# A nanobody against a helical face of an AAA family ATPase

A glutamate projects from a helix of the target, an AAA family ATPase from Actinomycetota, within reach of all three CDR loops of the starting nanobody. All structures and binding effects described here were computed, and none was measured.

Target sequence: MFAVVITGPPGAGKRSVLTALADALSDDDIAHASVEIETLVWTHPAVTDAQWMRHAQATCELHREAGHRLLLVAQTLETDDDVAQLLAALRADEHLLVRLEAQPATLSERIVKREPASWSRLPGLVEHAQELATTMPALGGVDLIISTEGECADDVAARIRAARPDRFARAGS

Starting nanobody: QVQLQESGGGLVQAGGSLRLSCAASGSTSGISLMGWYRQAPGKQREFVAISINGINVYAGSVKGRFTISRDNAKNTVYLQMNSLEPEDTAVYYCNVLKDDRAYWGQGTQVTVSA

Numbering is sequential along each chain, not by an antibody scheme. The glutamate is target E109, in a helical stretch from P104 to K113. A second stretch, including target P123, V126, E127 and Q130, faced the binder's CDR2 and framework. All mutations were made in the binder, each round starting from the running best.

## The loops at the edges of the site

Round 1 introduced N53Y/A102N. N53 in CDR2 had rested against target V112, and A102 in CDR3 against target Q103. In the prediction, the change seemed to help, and both mutations were kept. Y53 reached target K113 as well as V112, while N102 retained Q103 and hydrogen-bonded to target T106 and E149. The broader ring, the added amide or both may have contributed.

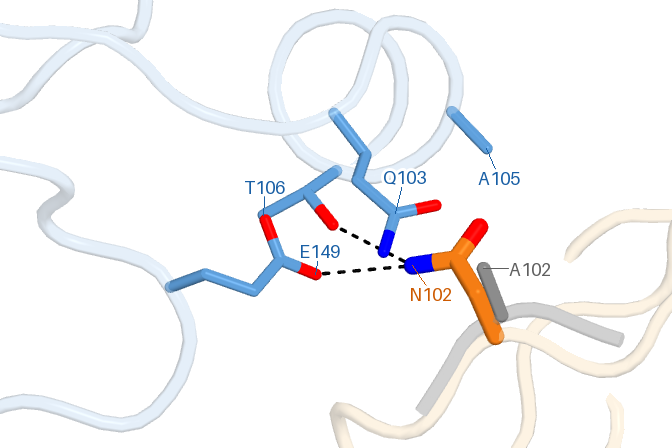
A102N beside target Q103, A105, T106 and E149, with the old side chain gray, the new one orange and target residues blue. Each close-up shows one of several predicted models, with close polar atoms joined by dashes; the text follows the consensus of the predictions, so the two can differ.

Round 2 tested S32R/A59V. S32 in CDR1 had hydrogen-bonded to target E109, whereas A59 only grazed target E127. The predicted effect on affinity was detrimental, and the pair was dropped. R32 formed no salt bridge and hardly reached E109, and V59 added nothing. The loss of a short, well-placed hydrogen bond is a plausible cause.

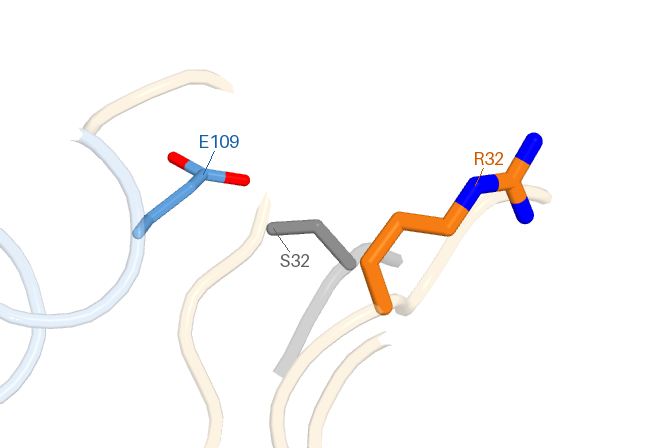
S32R beside target E109.

Round 3 combined V57I/L97S. V57 in CDR2 had lain against target P123, V126 and E127, and L97 in CDR3 against target A105 and E109. The substitutions were predicted to reduce affinity sharply and were discarded. I57 lost E127, and S97 traded its packing for a hydrogen bond to E109, probably poor compensation for the nonpolar contact.

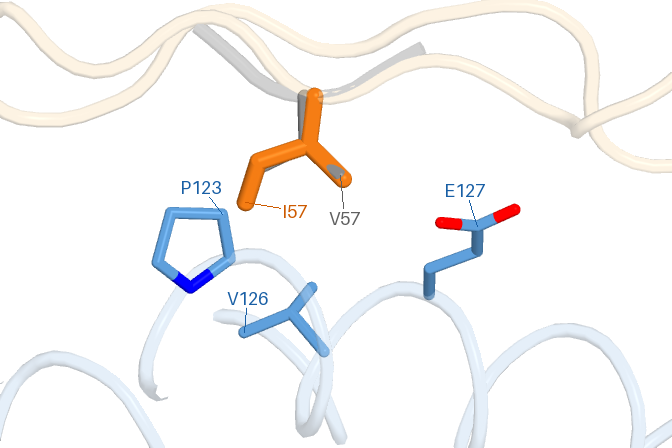
V57I beside target P123, V126 and E127.

Round 4 made L97I alone, at the leucine covering target A105 and E109. Against the running best, it was predicted to leave binding essentially unchanged, so leucine stayed. I97 touched the same residues, as might be expected of an isomer. A new salt bridge between binder D100 and target K113 brought no evident benefit.

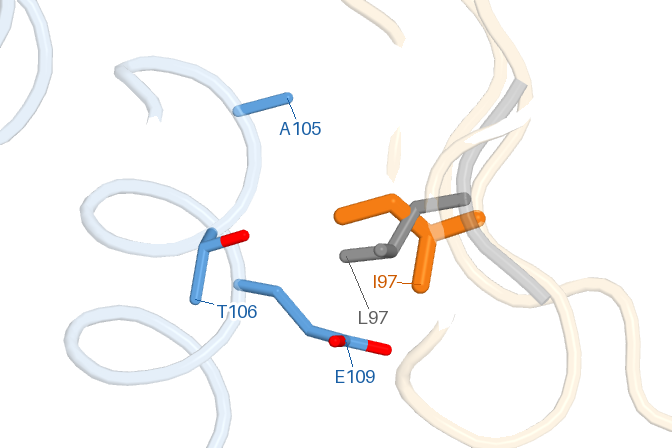
L97I beside target A105, T106 and E109.

## CDR2 and CDR3 along the helices

Round 5 introduced I50Q/I52V in CDR2. I50 had only brushed target S108, V126 and Q130, while I52 lay against target E109 and V112. The change seemed to help predicted binding, and both mutations were carried forward. Q50 hydrogen-bonded to S108, and V52 kept only V112. Binder S32 and Y53 now pressed against E109, with Y53 also hydrogen-bonding to it. The smaller valine may have made room for this, although the pair was not separated.

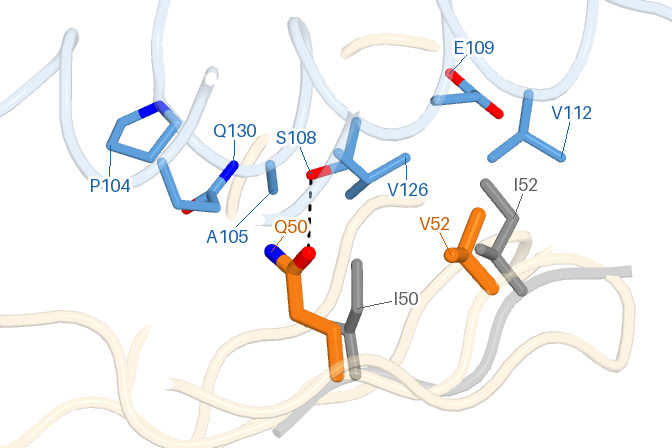
I50Q/I52V among target P104, A105, S108, E109, V112, V126 and Q130.

Round 6 tested L97K, where the leucine now contacted only target E109. The computed effect on affinity was unfavorable, and lysine was not retained. K97 formed a salt bridge with E109 and touched target A105 and T106, but binder N102 lost its hydrogen bonds to target T106 and E149. The exposed ion pair apparently did not repay the disturbance next door.

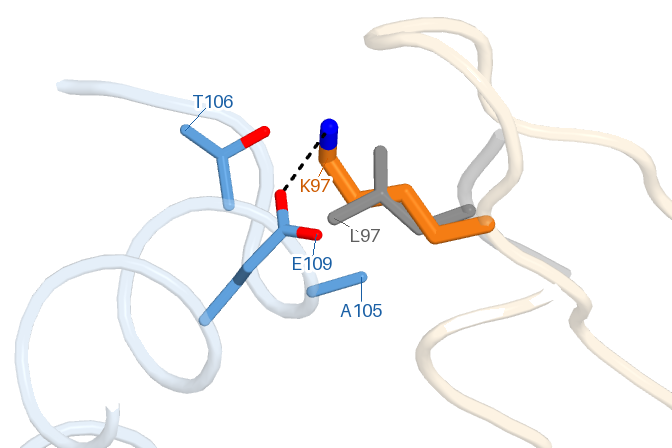
L97K beside target A105, T106 and E109.

Round 7 made V57L, at the valine lying against target P123, V126 and E127. The substitution was predicted to be neutral with respect to affinity, and valine remained. L57 kept P123 and V126 but lost E127, and the salt bridge from binder K63 to E127 opened, while small contacts shifted elsewhere. This tolerance suggests, without proving, that L97S was the costlier mutation in round 3.

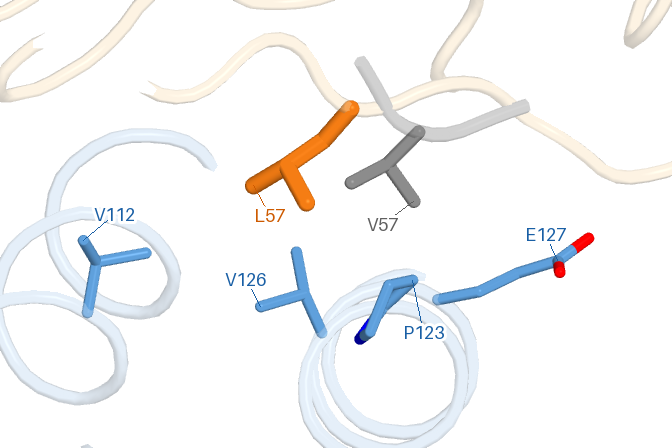
V57L beside target V112, P123, V126 and E127.

Round 8 paired I55F/Y58A. I55 had contacted target V112 and L122, and Y58 only skimmed target E127. The pair was predicted to give a poorer binder than the running best and was set aside. F55 added target P123, A58 stayed peripheral, and binder V57 lost E127. These contacts do not clearly explain the decline.

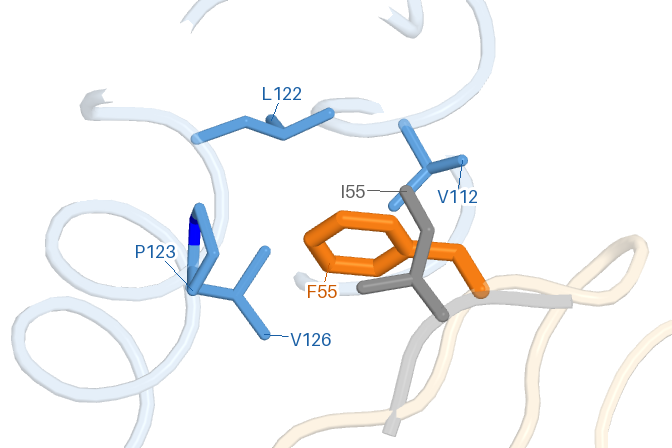
I55F beside target V112, L122, P123 and V126.

Round 9 tested Y58T/N102T. Y58 lay at the fringe of target E127, while N102 touched target Q103 and hydrogen-bonded to T106 and E149. The change seemed to hurt in the prediction and was not kept. T58 remained marginal, and T102 held only Q103. Threonine was probably too short to replace the amide's bonds, though a cost from removing Y58 cannot be excluded.

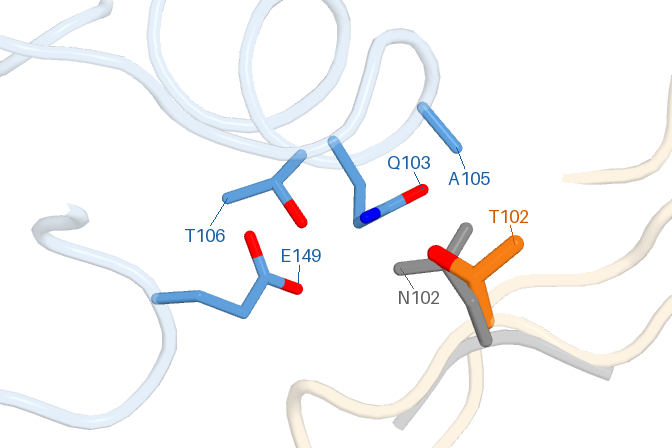
N102T beside target Q103, A105, T106 and E149.

## The surface facing target A105

Round 10 combined L33M/N95G. L33 in CDR1 had rested on target A105, which N95 in CDR3 scarcely reached. The predicted effect on affinity was strongly detrimental, and the pair was rejected. No reliable binding pose emerged, so new contacts could not be assigned. Two more flexible residues may have loosened this surface.

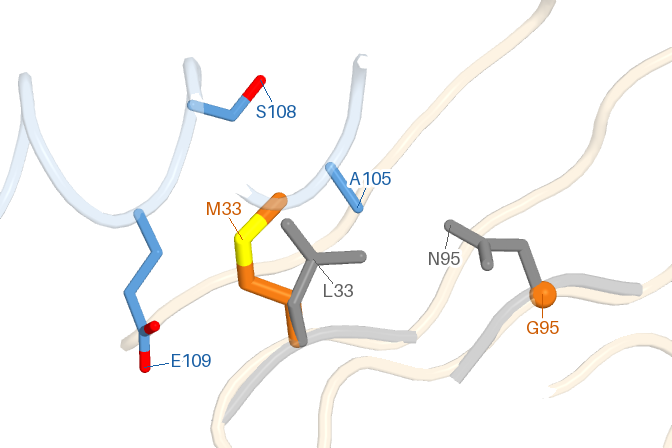
L33M/N95G laid onto the earlier design's pose, beside target A105, S108 and E109.

Round 11 returned to L97I, now with Q50 and V52 present and the leucine touching only target E109. The substitution was predicted to enhance affinity and joined the running best. I97 reached target A105 as well as E109. In round 4, leucine had already covered both, which may explain why the same mutation mattered only in this background.

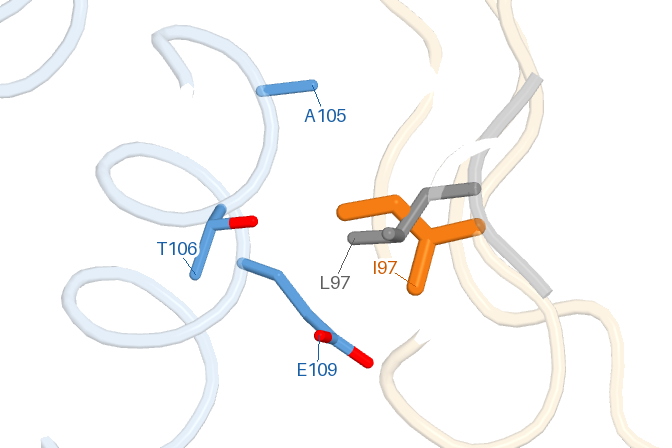
L97I beside target A105, T106 and E109.

Round 12 tested I97L/N102Y. I97 had covered target A105 and E109, and N102 had engaged target Q103, T106 and E149. The pair was predicted to leave a far poorer binder than the running best and was dropped. The nanobody adopted another pose, with L97 against target V112 and K113 and Y102 hydrogen-bonded to E109. Since leucine had been compatible with the original pose, the bulky tyrosine was the likelier cause.

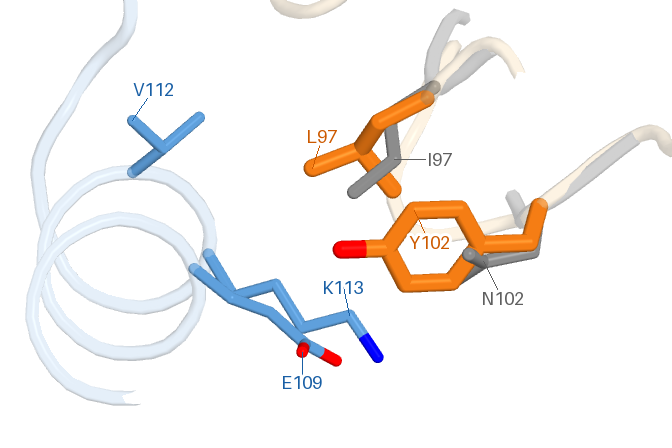
I97L/N102Y beside target E109, V112 and K113, with the old binder laid onto the new pose.

Round 13 made N95W, at the asparagine just within reach of target A105. In the model, the change seemed to hurt greatly, and asparagine stayed. The complex could not be placed with confidence. Despite its slight contact, N95 may occupy a tight space or support the shape of CDR3.

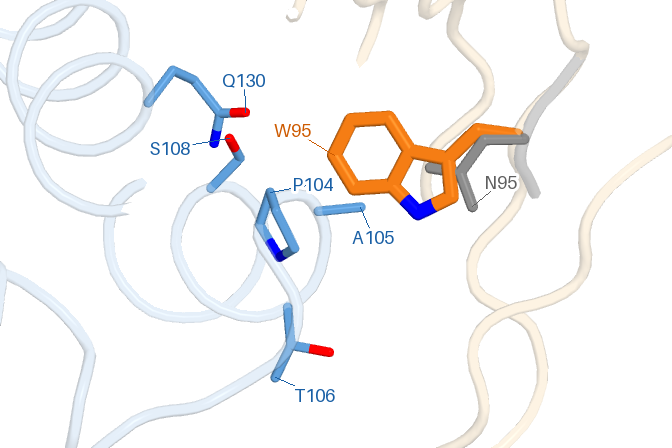
N95W laid onto the earlier design's pose, beside target P104, A105, T106, S108 and Q130.

## The loops surrounding target E109

Round 14 tested Q50L/V52M. Q50 had hydrogen-bonded to target S108, and V52 had sat against target V112. The expected effect on affinity was detrimental, and neither mutation was kept. L50 could not form the hydrogen bond. M52 spread across target E109, V112 and K113, while binder Y53 lost its bond to E109 and L33 left target A105. The longer side chain may have crowded its neighbors.

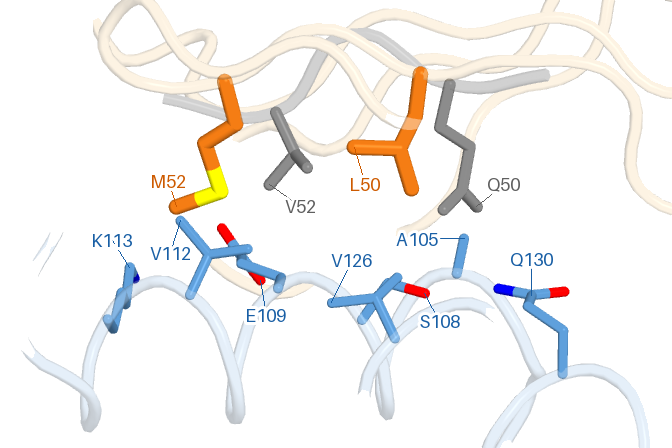
Q50L/V52M among target A105, S108, E109, V112, K113, V126 and Q130.

Round 15 introduced L33N/I97W. Both original residues had contacted target A105, and I97 also touched E109. The substitutions were predicted to reduce affinity severely and were discarded. N33 hydrogen-bonded to E109 and the A105 backbone, and W97 kept the isoleucine's contacts while bonding to target T106. However, binder G60 lost its backbone bond to target E127. The new bonds probably did not offset a poorer fit around A105.

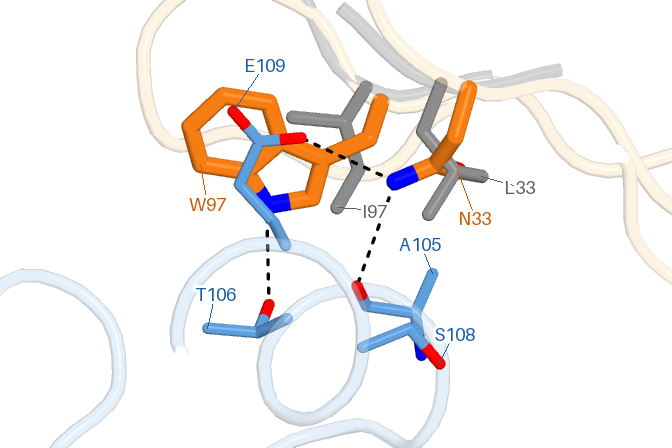
L33N/I97W beside target A105, T106, S108 and E109.

Round 16 combined V57Y/N102K. V57 had lain against target P123, V126 and E127, and N102 had engaged target Q103, T106 and E149. Against the running best, the pair was predicted to give a much poorer binder, so it was dropped. The pose changed, placing Y57 against target Q130 and K102 in a salt bridge with E109. Either larger residue could have dislodged the original arrangement.

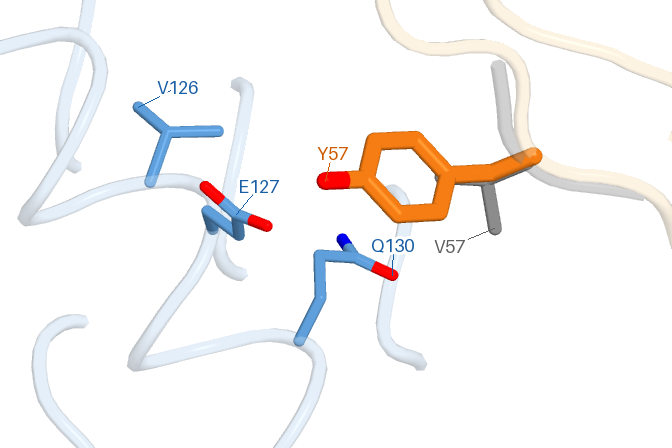
V57Y beside target V126, E127 and Q130, with the old binder laid onto the new pose.

Round 17 tested L33T/I55V. L33 had rested on target A105, while I55 now only brushed target V112, A117 and P123. The change seemed to hurt predicted binding badly and was not retained. V55 contacted V112, but T33 left A105 and merely grazed E109. Every pair that replaced L33 had fared much worse, which points to the leucine, although it was never mutated alone.

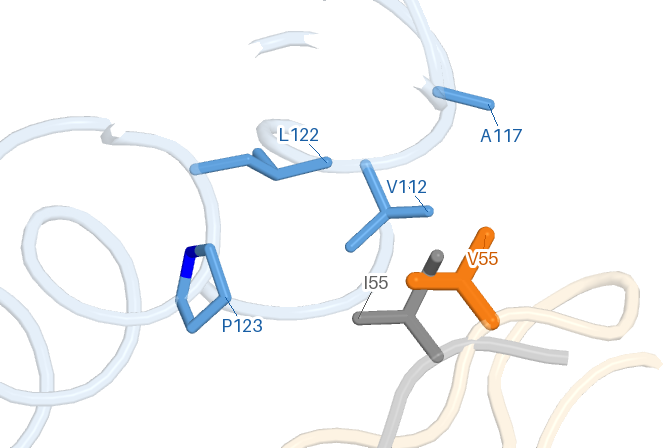
I55V beside target V112, A117, L122 and P123.

Round 18 paired Y58V/N95R, whose original residues had only marginal contact with target E127 and A105, respectively. The computed effect on affinity was strongly detrimental, and the pair was rejected. No dependable pose was found. As with tryptophan, a large residue at binder position 95 may not have fitted, though Y58V could have contributed.

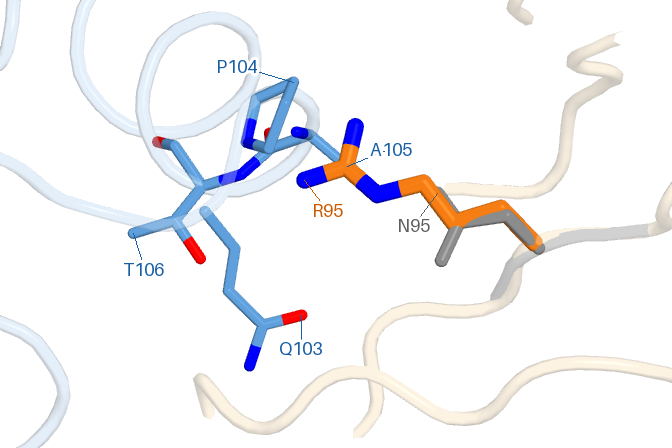
N95R laid onto the earlier design's pose, beside target Q103, P104, A105 and T106.

## The whole interface

The best design came from round 11 and carried I50Q/I52V/N53Y/L97I/A102N. It was predicted to bind far better than the starting nanobody, with a confidently modelled interface.

Final nanobody: QVQLQESGGGLVQAGGSLRLSCAASGSTSGISLMGWYRQAPGKQREFVAQSVYGINVYAGSVKGRFTISRDNAKNTVYLQMNSLEPEDTAVYYCNVIKDDRNYWGQGTQVTVSA

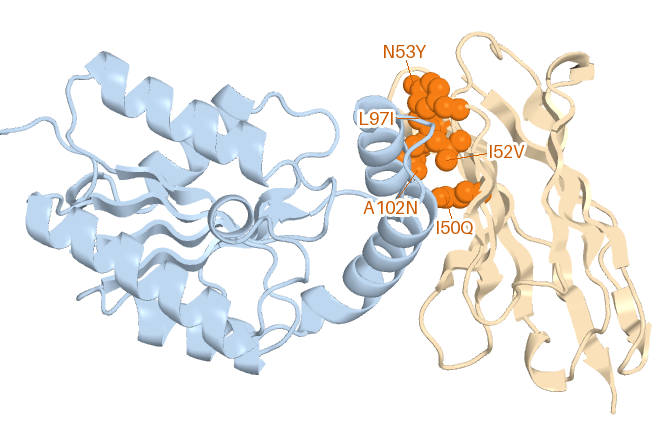
The final complex, with the target pale blue, the binder pale orange and side chains that differ from the start as orange spheres.

The predictions favored aliphatic cover of target A105 by binder L33 and I97, and neutral hydrogen-bond donors around target E109, supplied by S32 and Y53. They also favored a compact V52 against target V112, and amides at binder positions 50 and 102 to reach target S108 and the T106/E149 pair. On the second helix, valine or leucine at binder position 57 suited target P123 and V126. Binder Y37 and F47 met target Q130, and G60 and K63 held target E127, although these framework residues were never varied.

The predictions disfavored adding positive charges near E109, even when a salt bridge formed. Variants that replaced binder L33, N95, Y58 or N102 also did worse, mostly in pairs that left individual costs uncertain. Overall, the modelled site preferred closely fitting side chains of modest size around A105, and extra bulk or hydrogen bonds did not make up for disturbing that fit.